# Mutating a nanobody against a RelE/ParE family toxin

The target is a type II toxin-antitoxin system RelE/ParE family toxin from Bacteroidales.

Target sequence: MKRYEVIITENAQQDLRDLSNTIIFEYKSPITAIRYLRGIYDEFRWLQSNAESLKIQTSKSFAKFGFNTRRINYKKMAIIYCVVANIVYIKRVIPAGTINVIK

Starting nanobody, numbered sequentially along the chain: EVQLVESGGGLVQAGGSLRLSCAASGSISDAFFVGWYRQAPGKQRVVVASILMGGIINYSNSVKGRFTISRDNAKNTVYLQMNSLKPEDTAVYYCWLYFGDDSDYWGQGTQVTVSS

Modelled complex:
Amino acid sequence: MKRYEVIITENAQQDLRDLSNTIIFEYKSPITAIRYLRGIYDEFRWLQSNAESLKIQTSKSFAKFGFNTRRINYKKMAIIYCVVANIVYIKRVIPAGTINVIK
Amino acid sequence: EVQLVESGGGLVQAGGSLRLSCAASGSISDAFFVGWYRQAPGKQRVVVASILMGGIINYSNSVKGRFTISRDNAKNTVYLQMNSLKPEDTAVYYCWLYFGDDSDYWGQGTQVTVSS
């Protein structure tokens, strides 16, 4: 079974910081907020073994994320990534509704 | 079961500094989230600083630039360095840890009192 190292890029780290800031500081229930964030990290863990089982996106809206990007959804969020050799680069973690804007 | 004990609170003059420690009875290396919360008299408990797995650190706007959260996995301890303290920082400070198996633990709290 092929295994991948998952690297969270600087842009994705900023996306996660922004999401965390919204969820952690605005929700009254600490455990509900953190379970949401854990779900996103569970998807990162799933990619360690499954990164190439999802199709490369060919739509115009994905060109801005670079070559050979792929998508996995978690709730309202899209996780945008690419695979180079045995490395998964998490490029963005953004609301799915923001993907379709053509630059 | 993990037990958490906060320490380092006390009475301090405005402008002063304190360092809070949260000692865990077990390993914190697998903690998904570590956070410092505070509860002022008559107020709700609110988060002031946190570390998410992967090293994502957040601070509330009221403490940015003055407080620093850190952790030492070898000592199973979480820290909150509190500088430039203000009377508004007066509260009981609690640590909270959340683990990937969905378990979570609160400490009993340490009082911080900042006099003007």

All structures and outcomes here are computed rather than measured, with each effect judged by comparing predicted interfaces.

Step 1. What do F32I and I56L do to the starting design? The binder's Phe32, in CDR1, lies against the target's Ile34, Leu37, Arg38 and Tyr41, and its Ile56, in CDR2, touches target Arg17. Prediction: binding is weaker, so the start remains the working design. Ile32 reaches only target Ile34, while Leu56 moves to target Leu16 and Leu37. The binder's Met53 also loses its backbone hydrogen bond to target Tyr41. Isoleucine may be too small to cover the helix surface that the ring spans.

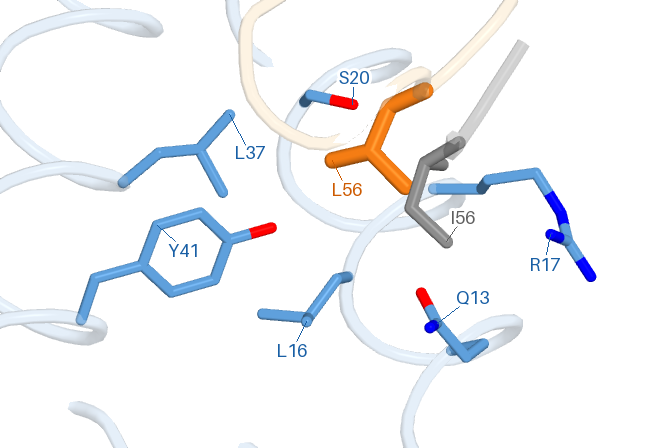
I56L near target Leu16, Arg17 and Leu37, with the old side chain in gray, the new one in orange and target residues in blue. Throughout, dashed lines are the polar contacts of just the one model drawn; the text goes by what most predictions agree on, which may be fewer bonds.

Step 2. How about introducing charges with I56E and G100K? The binder's Ile56 rests on target Arg17, and Gly100, in CDR3, grazes target Arg38. Prediction: the pair is strongly disfavored by the calculation. Glu56 stays on Arg17 and hydrogen bonds to target Tyr41, while the Lys100 backbone bonds to Arg38. However, the binder's Leu52 and Met53 lose their hold on Tyr41, and the new polar contacts apparently do not compensate.

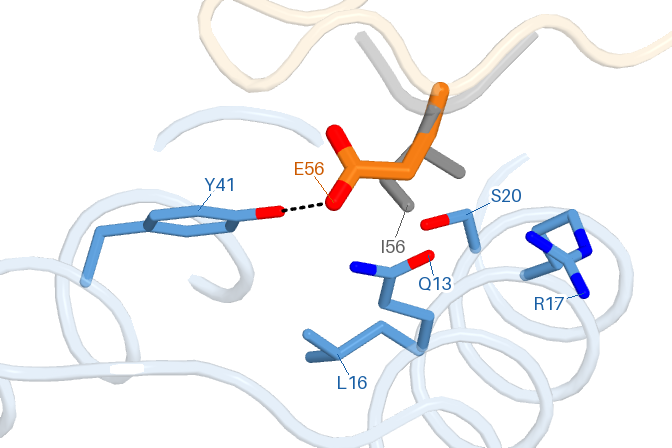
I56E with target Gln13, Arg17 and Tyr41.

Step 3. What happens with W96L and Y98E in CDR3? The binder's Trp96 covers target Pro30, Ile31 and Ile34. Its Tyr98 packs against target Ile31, Ile34, Arg35 and Arg38, hydrogen bonding to the last. Prediction: a large loss, with no reliable placement of the nanobody. Removing both rings probably leaves this hydrophobic patch poorly covered.

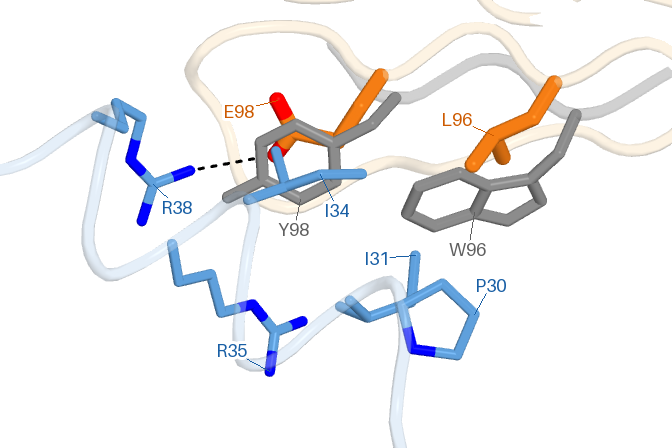
W96L and Y98E with target Pro30, Ile31, Ile34 and Arg38.

Step 4. How do L52I and Y98N fare? The binder's Leu52, in CDR2, touches target Leu37 and Tyr41, and Tyr98 runs along the target helix from Ile31 to Arg38. Prediction: affinity is much lower, and the binding pose is uncertain. Asparagine can hydrogen bond but lacks tyrosine's broad packing face, though the altered branching at 52 could also matter.

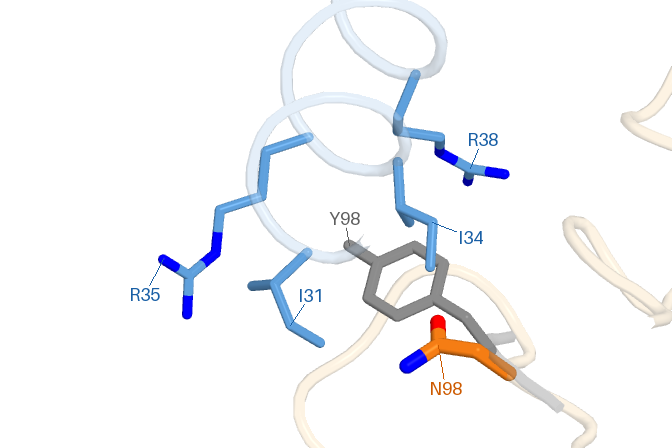
Y98N with target Ile31, Ile34, Arg35 and Arg38.

Step 5. What comes of N58Q and D104M? The binder's Asn58, in CDR2, contacts target Phe25, and Asp104, in CDR3, contacts target Ile31. Prediction: this variant binds worse. Met104 keeps the Ile31 contact, while Gln58 trades Phe25 for packing and a hydrogen bond with target Ser20. The binder's Phe33, Tyr37 and Leu52 each shed some packing, which may outweigh the new bond.

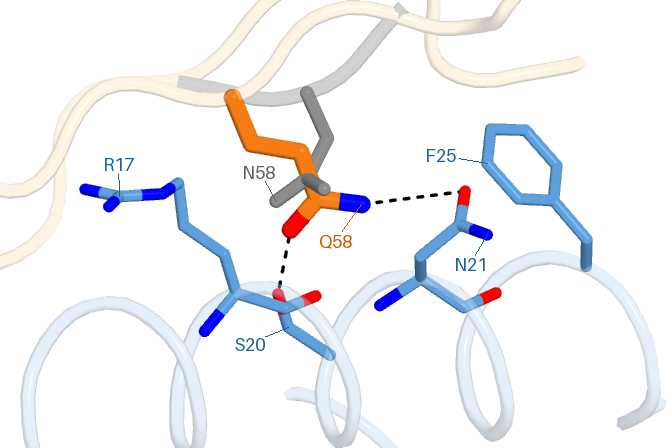
N58Q with target Ser20, Asn21 and Phe25.

Step 6. What if F32A, F33I, N58F and Y59T arrive together? In the binder, Phe32 spans target Ile34 to Tyr41, Phe33 touches target Ile24 and Ile34, Asn58 meets target Phe25, and Tyr59 brushes target Asn21 and Phe25. Prediction: binding is far weaker, and no dependable pose emerges. Stripping the aromatic rings from CDR1 is a plausible cause, but the mutations cannot be separated.

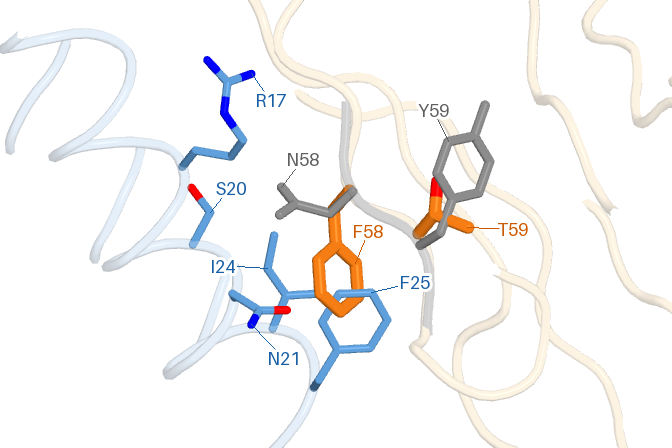
N58F and Y59T, overlaid on the earlier pose, with target Asn21, Ile24 and Phe25.

Step 7. What is the effect of adding hydroxyl groups through F33Y and I56T? The binder's Phe33 contacts target Ile24 and Ile34, and Ile56 contacts target Arg17. Prediction: the calculation disfavors the pair. Tyr33 retains only Ile34, and Thr56 stays on Arg17. The binder also loses the Met53 hydrogen bond to target Tyr41 and the Asn58 contact with target Phe25. The smaller, more polar threonine may support CDR2 less well.

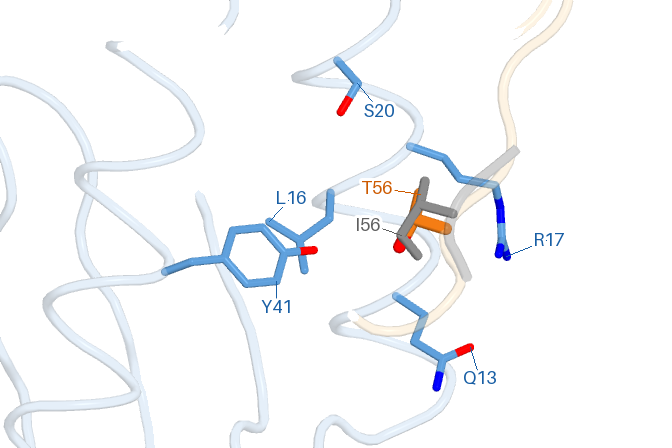
I56T with target Gln13, Leu16 and Arg17.

Step 8. How does the interface respond to F32E, S50R, I56L and D104M? The binder's Phe32 sits on the target helix around Leu37, and Ser50, in CDR2, skims target Ile24. Its Ile56 and Asp104 touch target Arg17 and Ile31, respectively. Prediction: affinity falls sharply, and the complex has no trustworthy pose. Placing charges at 32 and 50, beside hydrophobic target residues, is likely to be costly.

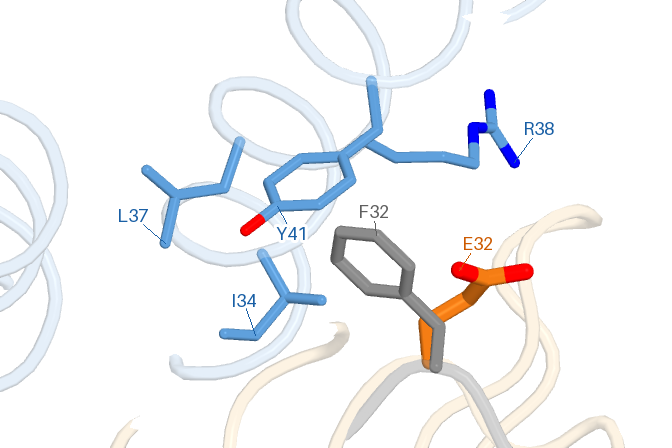
F32E, superimposed on the earlier pose, with target Ile34, Leu37, Arg38 and Tyr41.

Step 9. What about F33I with Y98F? The binder's Phe33 packs against target Ile24 and Ile34, while Tyr98 both packs against and hydrogen bonds to target Arg38. Prediction: the variant binds much worse, with its position unresolved. Phe98 keeps a ring but has no hydroxyl, and Ile33 has no ring at all, so either change could be responsible.

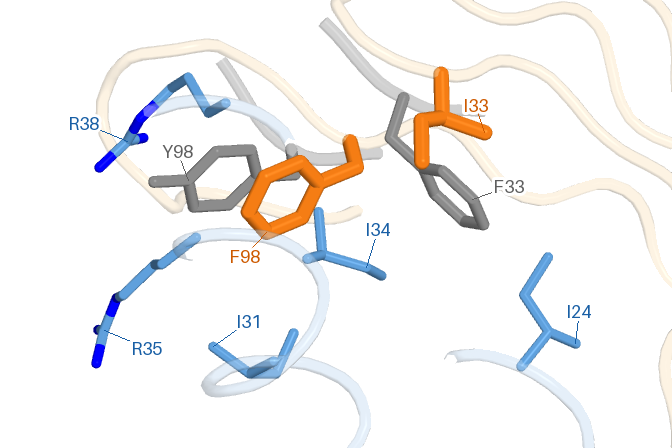
F33I and Y98F with target Ile24, Ile31, Ile34 and Arg38.

Step 10. Where do N58D and Y59Q lead? The binder's Asn58 lies against target Phe25, and Tyr59 makes only glancing contact with target Asn21 and Phe25. Prediction: a large loss, without a credible pose. Aspartate is about the size of asparagine, so its charge beside Phe25 is a suspect, though Gln59 may contribute.

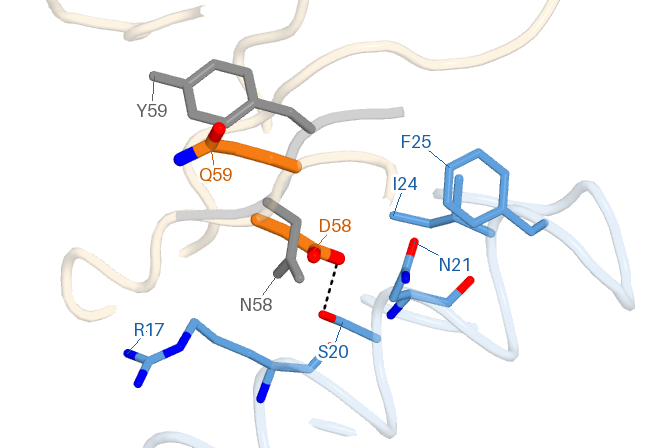
N58D and Y59Q with target Asn21, Ile24 and Phe25.

Step 11. What do L52F and Y59M change? The binder's Leu52 contacts target Leu37 and Tyr41, while Tyr59 sits at the fringe by target Asn21 and Phe25. Prediction: binding is stronger, and this becomes the working design. Phe52 reaches target Ser20, Ile24, Ala33, Ile34 and Leu37, bridging two helices. The binder's Asn58 gains a hydrogen bond to Ser20, although its Tyr37 and Trp96 leave target Pro30. Met59 remains peripheral, so the likelier source of the gain is the ring filling a hydrophobic groove.

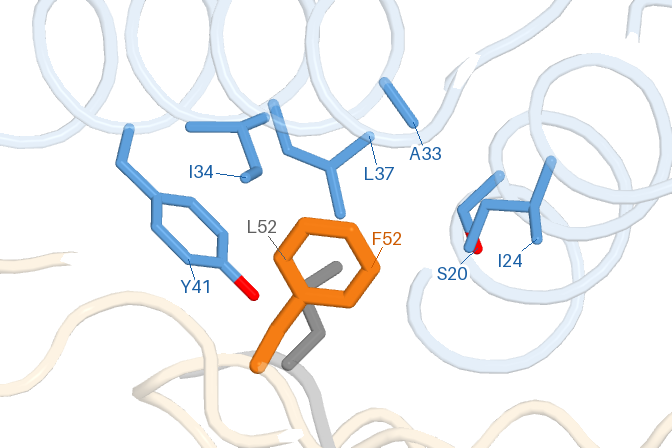
L52F with target Ser20, Ile24, Ala33, Ile34 and Leu37.

Step 12. How does this design take N58E and Y98W? The binder's Asn58 now bonds to target Ser20 and packs against Asn21, Ile24 and Phe25, while Tyr98 rests on target Ile31 and Ile34. Prediction: the calculation strongly disfavors the combination. The nanobody shifts, putting Trp98 on target Arg38, Tyr41 and Asp42, and Glu58 on target Ile34, still bonded to Ser20. The binder's Phe32 leaves target Ile34, Leu37 and Arg38 and meets Arg45. The larger side chains may not fit the earlier arrangement.

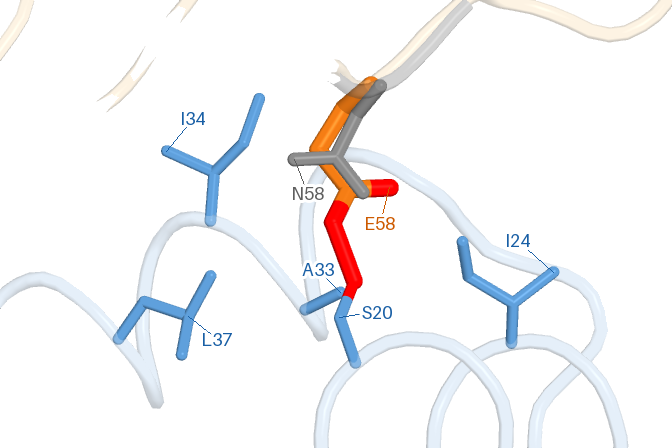
N58E, with the old binder overlaid on the new pose, near target Ser20, Ile24 and Ile34.

Step 13. What follows from S50V, F52H, G54F and N58L, all in CDR2? The binder's Ser50 and Gly54 lightly touch target Ile24 and Tyr41, respectively. Its Phe52 occupies the groove between the helices, and Asn58 bonds to target Ser20. Prediction: affinity is far lower, with no convincing pose. Polar histidine probably suits the groove poorly, and a ring replacing Gly54 could crowd the loop.

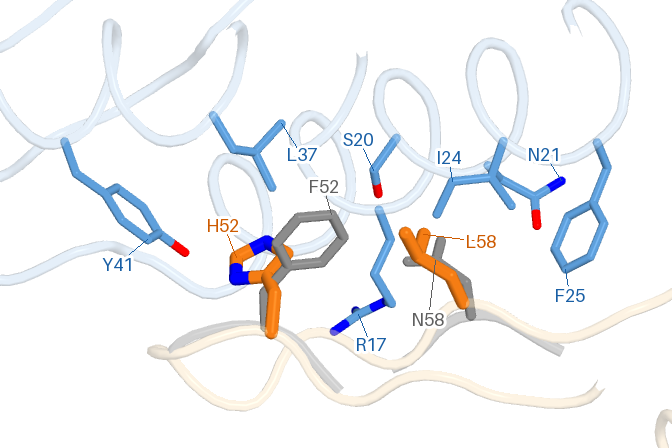
F52H and N58L, placed on the earlier pose, with target Ser20, Ile24, Phe25 and Leu37.

Step 14. What results from pairing F33Y with G100E? The binder's Phe33 touches target Ile34, and the Gly100 backbone now hydrogen bonds to target Arg38. Prediction: the pair is favored and joins the working design. Both contacts persist, and the binder's framework residue Tyr37 regains target Pro30. Glutamate may complement the nearby positive charge, but no salt bridge from it appears, and the contacts leave the gain largely unexplained. F33Y also featured in the predicted loss at step 7, so its effect depends on context or is outweighed by its partners.

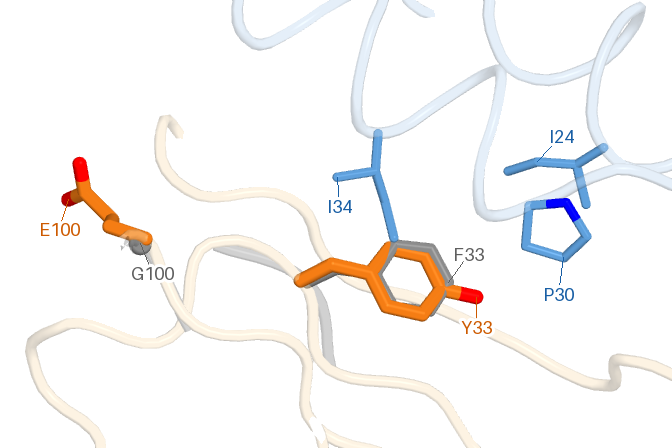
F33Y and G100E, with target Ile24, Pro30 and Ile34 drawn.

Step 15. How do G55I, N58I, M59Y and E100L play out? In the binder, Gly55 has no consistent target contact, and Asn58 hydrogen bonds to target Ser20 and Asn21. Met59 grazes target Asn21 and Phe25, and the Glu100 backbone bonds to target Arg38. Prediction: affinity is higher, and all four mutations are carried forward. Ile55 reaches target Ile8 and Gln13, and Ile58 packs against target Arg17, Ser20, Asn21 and Phe25. Leu100 keeps the backbone bond and adds packing on target Arg38 and Tyr41, while the restored Tyr59 stays peripheral. The binder's Met53 exchanges its hydrogen bond for packing on target Leu16, Leu37 and Tyr41. Broader nonpolar coverage seems to repay the lost bonds, though no single mutation can be credited.

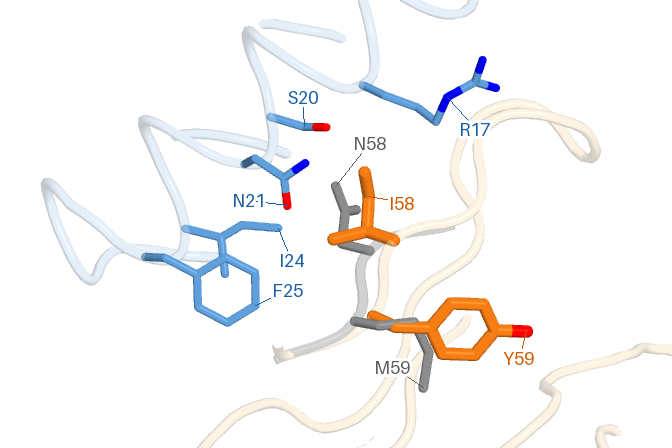
N58I and M59Y with target Arg17, Ser20, Asn21 and Phe25.

Step 16. What happens with F32H and I58L? The binder's Phe32 still covers target Ile34, Leu37, Arg38 and Tyr41, and Ile58 lies along the target helix from Arg17 to Phe25. Prediction: binding is much weaker, and the pose is unreliable. Histidine is smaller and more polar than phenylalanine, and leucine branches differently from isoleucine, so either could spoil a close fit.

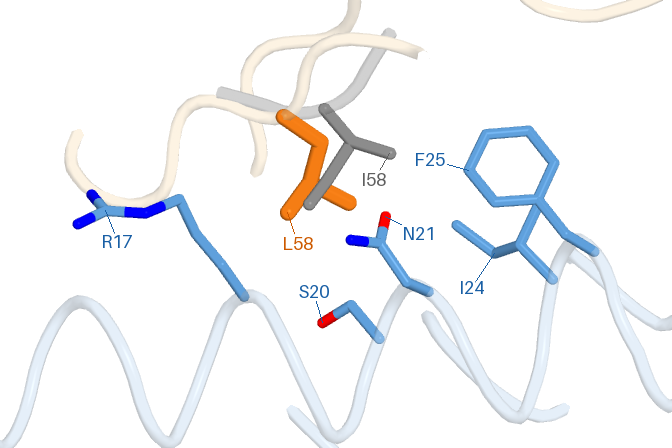
I58L with target Arg17, Ser20, Asn21 and Phe25.

Step 17. What do I57V, I58P, Y98S and L100F do together? The binder's Ile57 brushes target Arg17, and Ile58 packs from there to target Phe25. Its Tyr98 covers target Ile31 and Ile34, and Leu100 contacts target Arg38 and Tyr41. Prediction: a steep loss, with no well-defined complex. Proline may distort the CDR2 backbone, while serine offers little of tyrosine's packing surface.

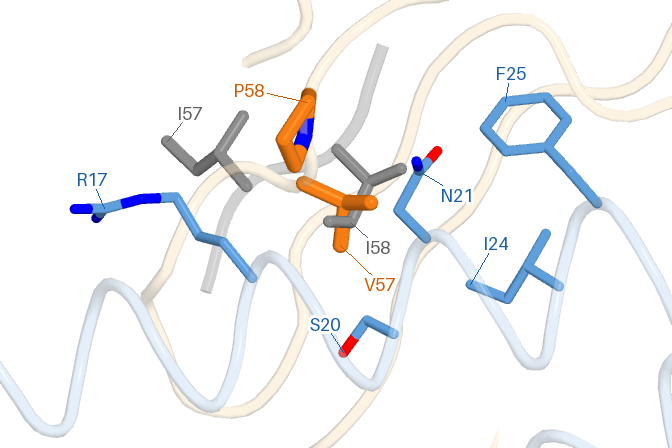
I57V and I58P with target Arg17, Asn21 and Phe25.

Step 18. How do F32V and Y33I fare in CDR1? Both binder rings contact target Ile34, and Phe32 extends to Leu37, Arg38 and Tyr41. Prediction: the variant binds far worse and cannot be placed with confidence. Both replacements are hydrophobic, which suggests that size and shape matter here too.

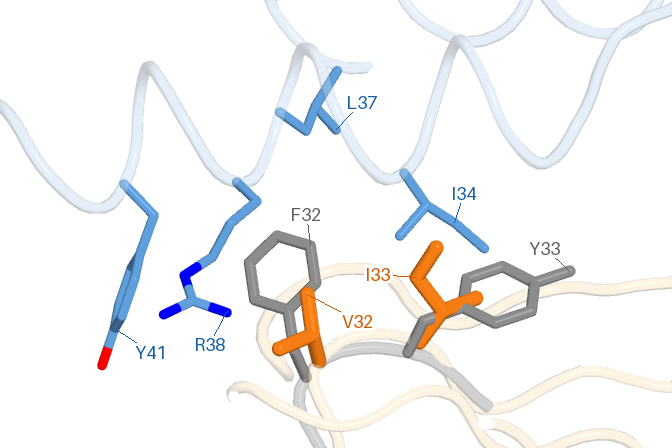
F32V and Y33I, overlaid on the earlier pose, with target Ile34, Leu37, Arg38 and Tyr41.

Step 19. What comes of Y33Q and L100D? The binder's Tyr33 rests on target Ile34, and Leu100 packs against target Arg38 and Tyr41. Prediction: the pair is heavily disfavored. Gln33 still touches Ile34, and Asp100 keeps the backbone bond to Arg38 while forming a salt bridge with target Arg45. However, the leucine's packing is gone, and the binder's Phe52 loses target Ala33. Since glutamate at 100 accompanied a predicted gain, lost nonpolar surface is a likelier explanation than negative charge alone.

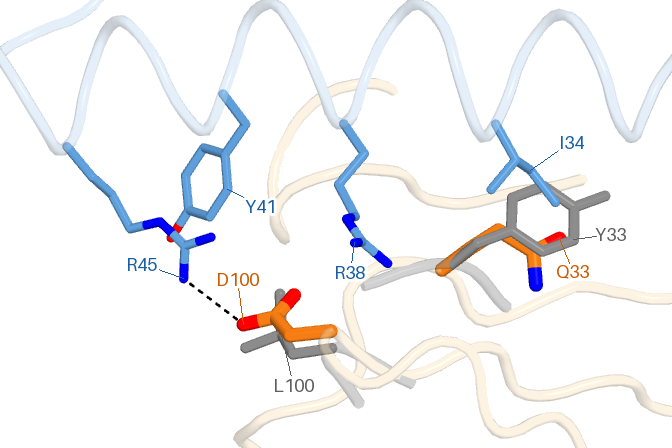
Y33Q and L100D with target Ile34, Arg38, Tyr41 and Arg45.

The best design overall comes from step 15. It differs from the start by F33Y, L52F, G55I, N58I and G100L, has a confidently modelled interface, and is predicted to bind far better.

Final sequence: EVQLVESGGGLVQAGGSLRLSCAASGSISDAFYVGWYRQAPGKQRVVVASIFMGIIIIYSNSVKGRFTISRDNAKNTVYLQMNSLKPEDTAVYYCWLYFLDDSDYWGQGTQVTVSS

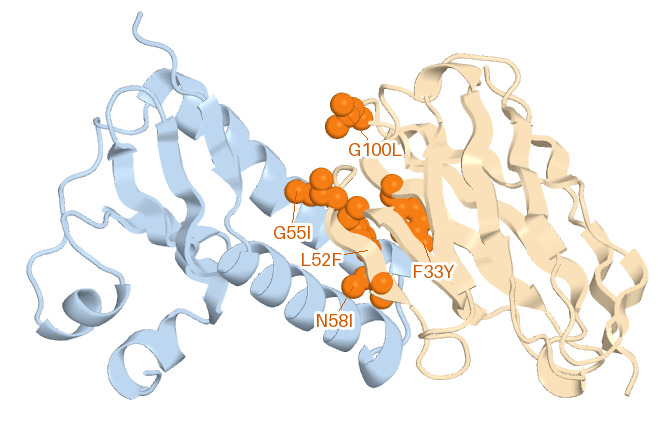
The final complex, with the target in pale blue, the binder in pale orange and side chains that differ from the start as orange spheres.

What does this target want from a binder? The predictions favor broad nonpolar coverage of two helices, with aromatic rings at the center. The binder's Phe32, Tyr33, Trp96 and Tyr98 cluster around target Ile34, while Phe52 fills the groove lined by target Ile24, Ala33 and Leu37. Around them, the favored side chains are aliphatic: Met53, Ile55, Ile56 and Ile58 cover the target from Ile8 to Phe25 and across to Tyr41, and Leu100 lies against target Arg38 and Tyr41. The binder's Asp102 adds a salt bridge to Arg38, and its framework residues Tyr37, Val47 and Ser60 contact target Pro30, Ile24 and Phe25.

The predictions argue against replacing Phe32 or Tyr98, removing the rings at 33, 52 or 96, or trading packing for a hydrogen bond or salt bridge. Hydrophobicity alone does not appear sufficient, since variants with leucine or phenylalanine at 58 are also disfavored. Every step changes several residues, so these preferences are inferred from combinations.